Student: The target is glutaredoxin from a Marinimicrobia bacterium: MNQEQKDLVKNTINSNKIFVMLKGTPEQPRCGFSNRVVQVLNHFDVEYSSLNVFDNVELMNLIKEYSNWPTTPQLYVNGELIGGCDIVEELAQNGELKNILDKAK

The starting minibinder is: GGSPEYDPLRRAILGALSAYAEELIREMRDPKAKRFWRELARYIREQLEAAGSAEEAFRVAREGAELIWRFMESKYPEEFREFERRLR

Backbone model:
Amino acid sequence: MNQEQKDLVKNTINSNKIFVMLKGTPEQPRCGFSNRVVQVLNHFDVEYSSLNVFDNVELMNLIKEYSNWPTTPQLYVNGELIGGCDIVEELAQNGELKNILDKAK
Amino acid sequence: GGSPEYDPLRRAILGALSAYAEELIREMRDPKAKRFWRELARYIREQLEAAGSAEEAFRVAREGAELIWRFMESKYPEEFREFERRLR
């Protein structure tokens, strides 16, 4: 990954303090894992930016290379990978996700 | 699907991954590291379950081990080095 590609990834992940890479859109998630993450974020009523991987497969692959994380969705807060669907749901259920999302205020 | 010979091989690979996952979880002290490991393990299991041949299953297992190595070493290097040392 060259510097231009790293900059593109960093700019995408930091396009908002909360960023999520999804299959589909927040309005129309295209897989069950992406839908579950969107539902969690809707519960917390937070502002976030998103990337629909079907709109830009090359950028999706660069983000996966950057994070060394192979799955979609991916949730980022302040540029830090929080996790995919399983982790996001666990953090929501145990109360930790609120504290993480509050760091983006 | 696949031949009768492939189904026992796939089960053996899944069994070995499960044993490895249980040992890794037991050795990790950081709950964040455990959560990342559990989600990676689920992803690899799904890829193995979708594999249609012995060659594909071995490729998935090898690539899965490489993903685990790279992610855990980069994000949780101290815990990973301790675990790696115990495997020797």

Every gain or loss in binding, like every structure, is a prediction, not a measurement.

In the first trial, is the variant with R to V at position 42 predicted to bind more strongly than the starting design?

Tutor: No, far more weakly. The binder's R42 lies against target F33 and forms a salt bridge with target D86. Valine is short and uncharged, so it probably does neither, and the variant cannot be placed reliably. The start remains the working design.

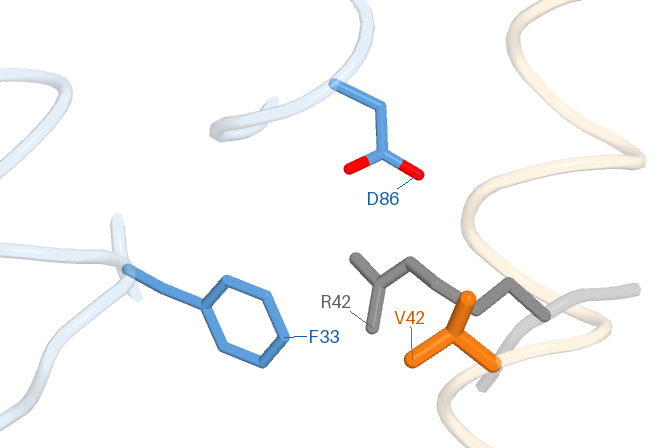
R to V at position 42 near target F33 and D86, with the old side chain gray, the new orange and target residues blue. Throughout, dashed lines are the polar contacts of just the one model drawn; the discussion ignores those that don't recur across predictions.

Student: True or false: E to R at position 39, with R to S at position 70, strengthens predicted binding.

Tutor: False; it gets far weaker, with no dependable pose. The binder's E39 hydrogen-bonds to the target backbone from G84 to I87, and its R70 touches target N68. Arginine cannot accept hydrogen bonds as glutamate does, though either mutation could be responsible.

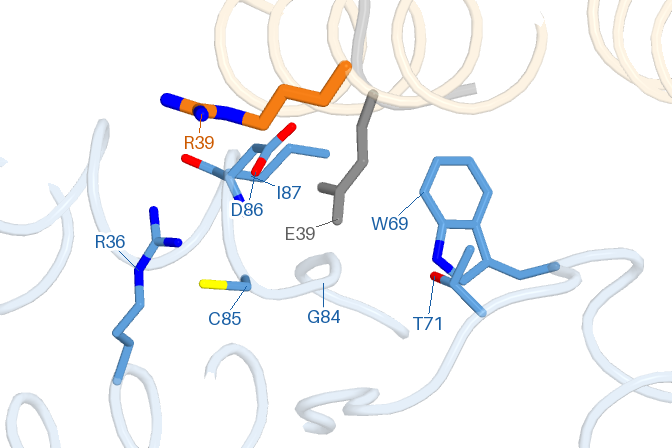
E to R at position 39, near target W69 and G84 to I87.

Student: Does F to L at position 36 make this a better binder?

Tutor: No, a far worse one is predicted. The binder's F36 nestles among target W69, L81, I82, G83 and I87. Leucine yields no convincing complex, suggesting that this hydrophobic patch needs the broad ring.

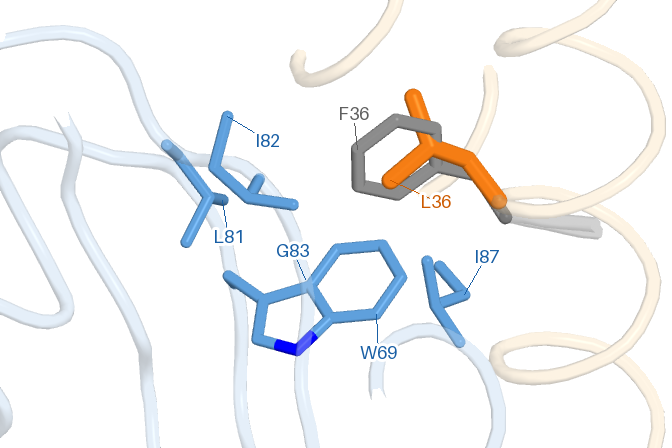
F to L at position 36, among target W69, L81 and I87.

Student: Is the variant pairing F to L at position 36 with Y to H at position 43 stronger than the working design?

Tutor: No, it is predicted to be far weaker, its placement uncertain. The binder's Y43 rests on target P70 and T71, but the leucine is already damaging alone, so histidine's effect is hidden.

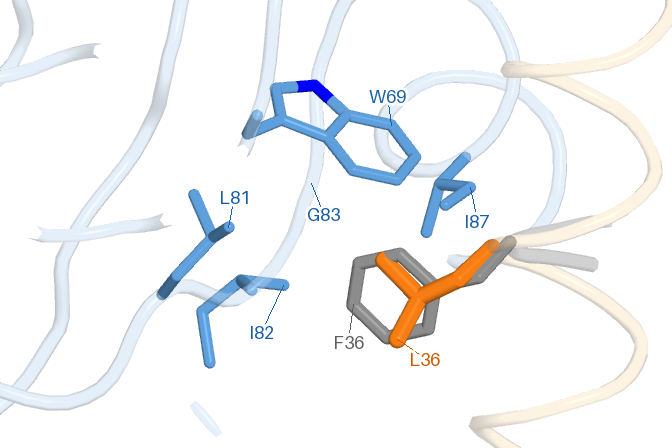
F to L at position 36 in the double mutant, near target W69 and I87.

Student: True or false: F to I at position 36 strengthens binding.

Tutor: False; computed binding gets far weaker, again without a trustworthy pose. Branched isoleucine, like leucine, probably cannot fill the ring's space between target W69 and I87.

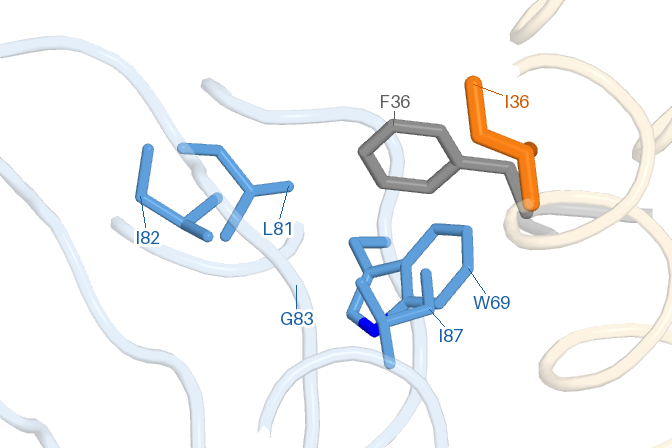
F to I at position 36, among target W69, L81 and I87.

Student: Does E to K at position 39, with F to Y at position 71, make a better binder?

Tutor: No, a far worse one in the prediction, with no clear binding mode. Lysine reverses the charge facing the target backbone, while tyrosine adds a hydroxyl to a ring touching target N68 and W69. Their effects cannot be separated.

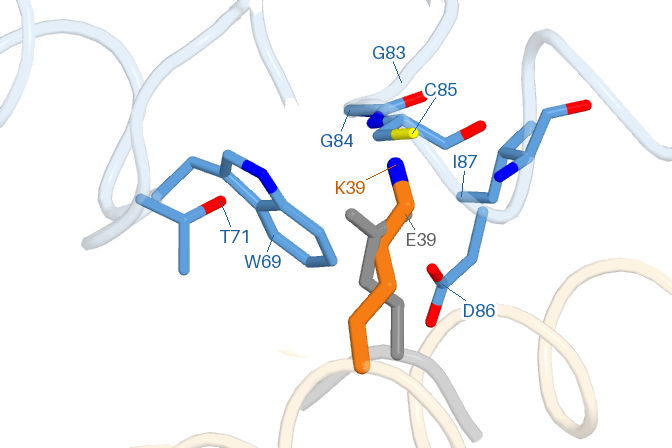
E to K at position 39, near target W69 and G83 to I87.

Student: Is the variant with L to F at position 40 a stronger binder?

Tutor: Yes, it is predicted to be stronger, and it becomes the working design. Both side chains meet target W69 and P70, but an aromatic ring probably fits more fully against tryptophan and proline. The binder's L67 also gains contact with target N68, while its E39 loses the hydrogen bond to target D86's backbone.

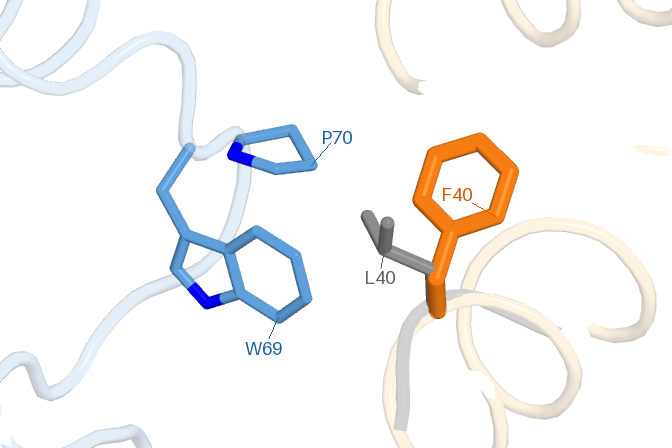
L to F at position 40, beside target W69 and P70.

Student: True or false: K to E at position 34 strengthens binding.

Tutor: False; predicted binding gets far weaker, and the pose becomes unreliable. The binder's K34 has no lasting contact with the target, so contacts don't explain this.

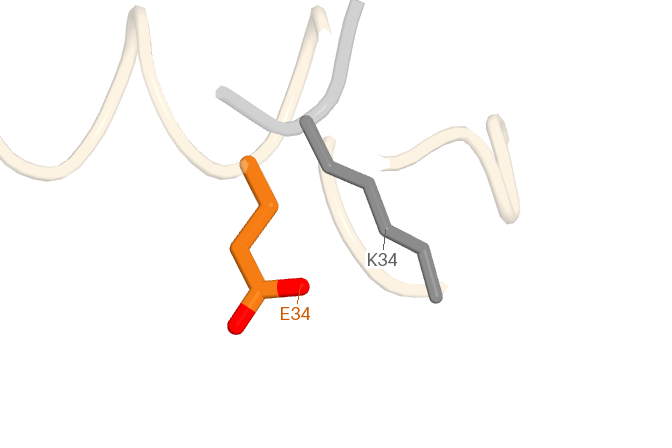
K to E at position 34, with no target residue close enough to draw.

Student: Does F to Y at position 36 make a better binder?

Tutor: No, a worse one is expected. Tyrosine keeps target W69 and I87 but loses L81, I82 and G83. The ring apparently preserves the docking, while its polar hydroxyl suits the hydrophobic patch poorly.

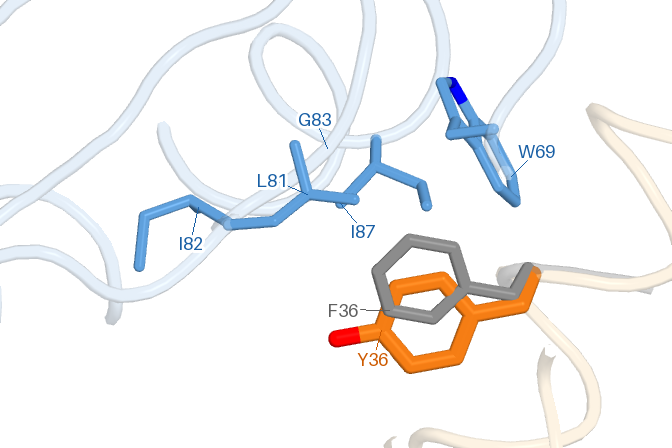
F to Y at position 36, among target W69, L81, I82 and I87.

Student: Is the variant with R to K at position 70 stronger than the working design?

Tutor: No, it is predicted to be about equivalent, and is not kept. Arginine only grazes target N68, whereas lysine settles against it, and the binder's K75 gains a hydrogen bond to target L81's backbone. Extra contacts need not bring a gain.

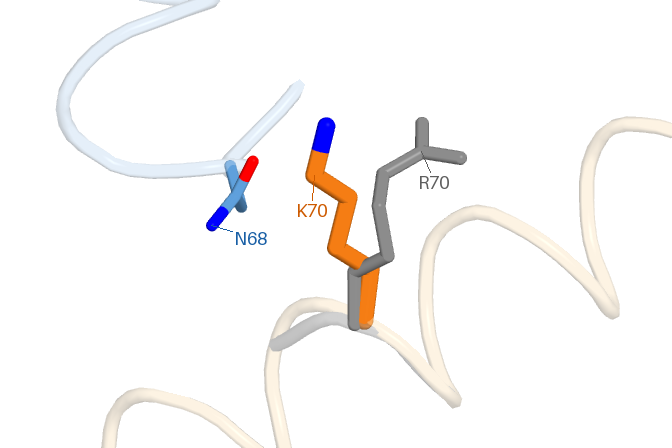
R to K at position 70, beside target N68.

Student: True or false: E to L at position 22 strengthens binding.

Tutor: False; modelled binding gets far weaker. Neither residue, on the binder's first helix, steadily touches the target. Binder R35, F36 and R42 lose packing against target L91, G83 and D86 respectively, although binder R70 and K75 gain contacts. The effect is presumably indirect.

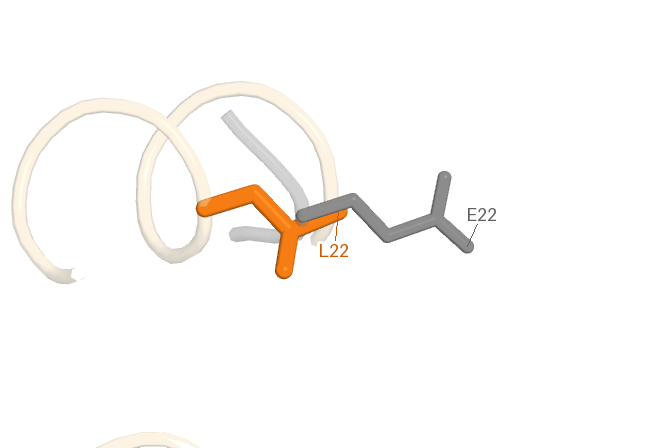
E to L at position 22, with no target residue close enough to draw.

Student: Does F to Y at position 36, with R to K at position 70, make a better binder?

Tutor: No, a worse one is predicted. Lysine meets target N68, and tyrosine hydrogen-bonds to target I82's backbone, but its packing shrinks to target W69 and I87. The single mutations point to tyrosine, whose new bond apparently cannot repay the lost fit.

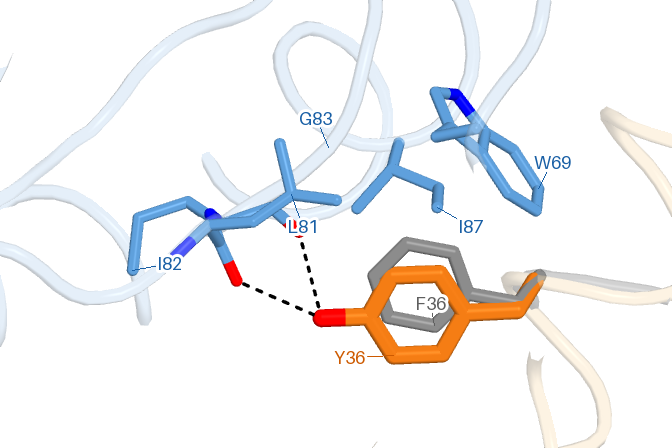
F to Y at position 36, near target W69, I82 and I87.

Student: Is the variant with F to L at position 71 a stronger binder?

Tutor: No, far weaker by prediction, with no credible docking. The binder's F71 covers target N68 and W69, and the smaller leucine probably cannot replace that aromatic surface.

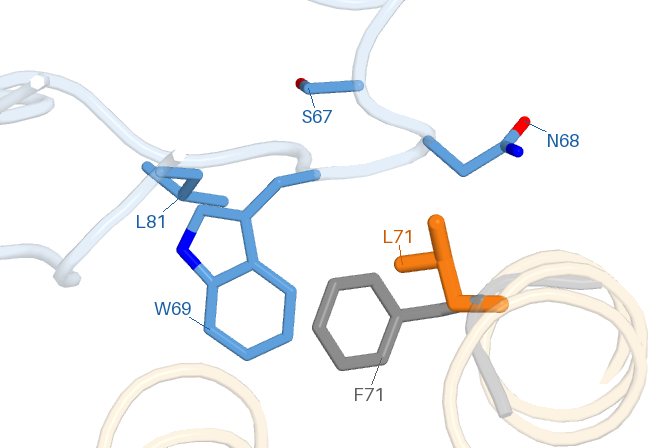
F to L at position 71, near target S67, N68, W69 and L81.

Student: True or false: F to Y at position 36, with E to D at position 66, strengthens binding.

Tutor: False; predicted binding gets weaker. Tyrosine again keeps only target W69 and I87, and binder position 66 makes no steady contact either way. New hydrogen bonds from binder E39 and R70 evidently don't compensate.

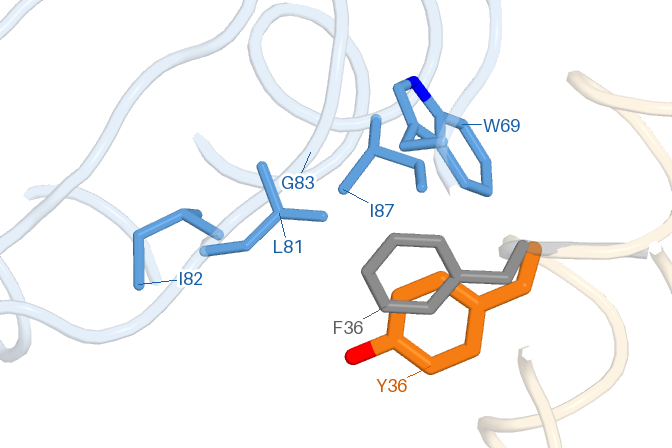
F to Y at position 36, beside target W69, L81 and I87.

Student: Does Y to H at position 6, with R to K at position 70, make a better binder?

Tutor: No, it's predicted to be much the same, so neither is kept. Neither residue at binder position 6 engages the target, and lysine again leans on target N68 without evident benefit.

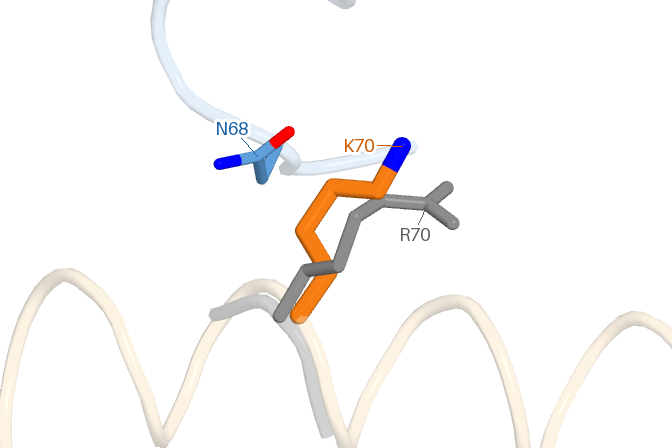
R to K at position 70 in the double mutant, beside target N68.

Student: Is the variant with A to Y at position 61 stronger than the working design?

Tutor: No, it is computed to be far weaker and cannot be positioned with confidence. The binder's A61 has no steady target contact to lose. Bulky tyrosine may disturb the binder's own fold.

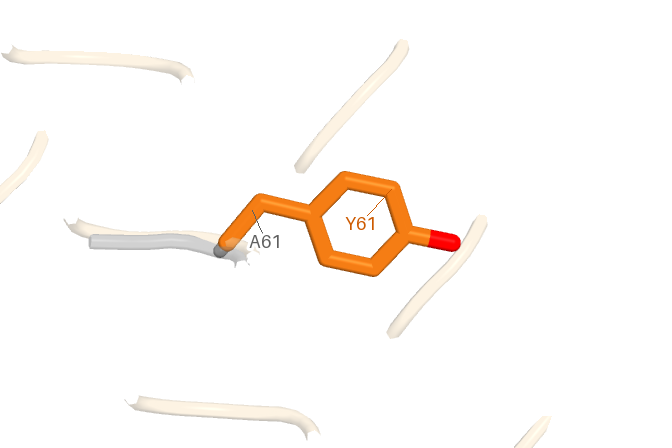
A to Y at position 61, with no target residue close enough to draw.

Student: True or false: F to V at position 36, with I to V at position 68, strengthens binding.

Tutor: False; expected binding gets far weaker, with no settled pose. The binder's I68 only brushes target W69. Losing the binder's F36 ring is the likelier cause, given earlier trials, but neither valine is tried alone.

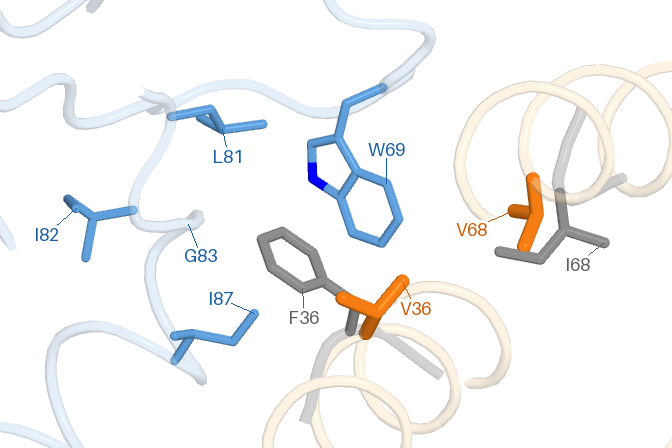
F to V at position 36 and I to V at position 68, with target W69, L81 and I87.

Student: Does D to V at position 30, with R to K at position 70, make a better binder?

Tutor: Yes, a far better one is predicted, and both mutations enter the working design. Where arginine skimmed target N68, lysine now lies against it and adds a backbone hydrogen bond. Binder E39 and K75 gain hydrogen bonds to the target backbone at D86 and L81, though some packing is lost elsewhere. Lysine alone changes little, so valine probably matters, by itself or in combination. Yet binder position 30, in a loop, has no steady target contact before or after, so contacts don't reveal how.

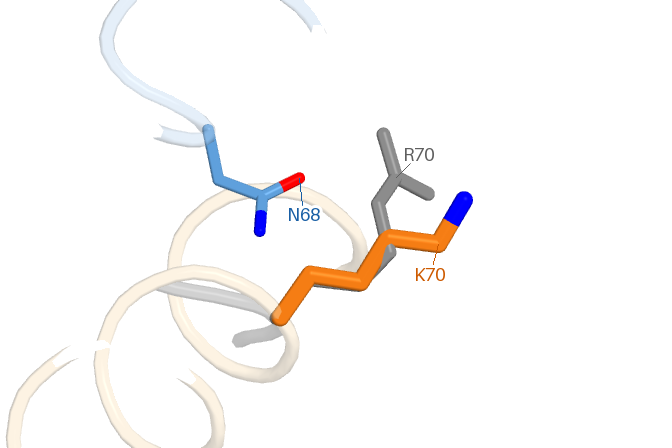
R to K at position 70, next to target N68.

Student: Which design is best overall?

Tutor: That last one, with V30, F40 and K70, is predicted to bind far better than the start: GGSPEYDPLRRAILGALSAYAEELIREMRVPKAKRFWREFARYIREQLEAAGSAEEAFRVAREGAELIWKFMESKYPEEFREFERRLR

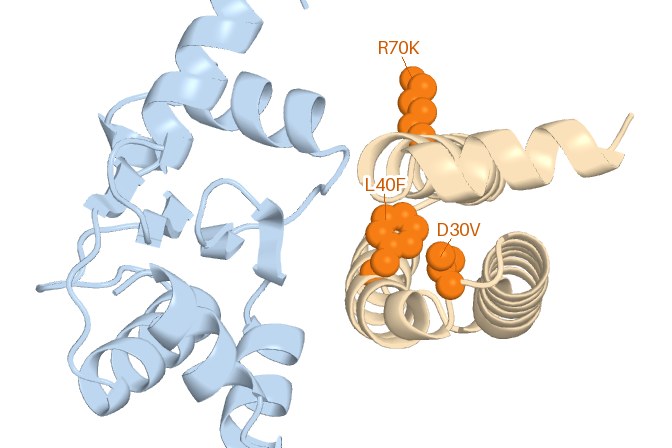
The final complex, target pale blue and binder pale orange, with side chains that differ from the start as orange spheres.

Student: What does this target want from a binder?

Tutor: The predictions favor aromatic rings around target W69, with phenylalanine at binder positions 36, 40 and 71. They favor keeping binder R42 against target F33 and D86, and binder E39 on the target backbone from G84 to I87, although E39 is only changed alongside other mutations. In the final model, binder R35, R38 and K75 form salt bridges with target glutamates, and binder Y43 covers target P70 and T71. Binder K70, at target N68, is favored together with V30.

On the binder, the predictions argue against aliphatic residues or tyrosine at 36, leucine at 71, valine at 42 and probably positive charge at 39. They also counsel care with E22, K34 and A61, where the mutations tried are costly even without steady target contacts.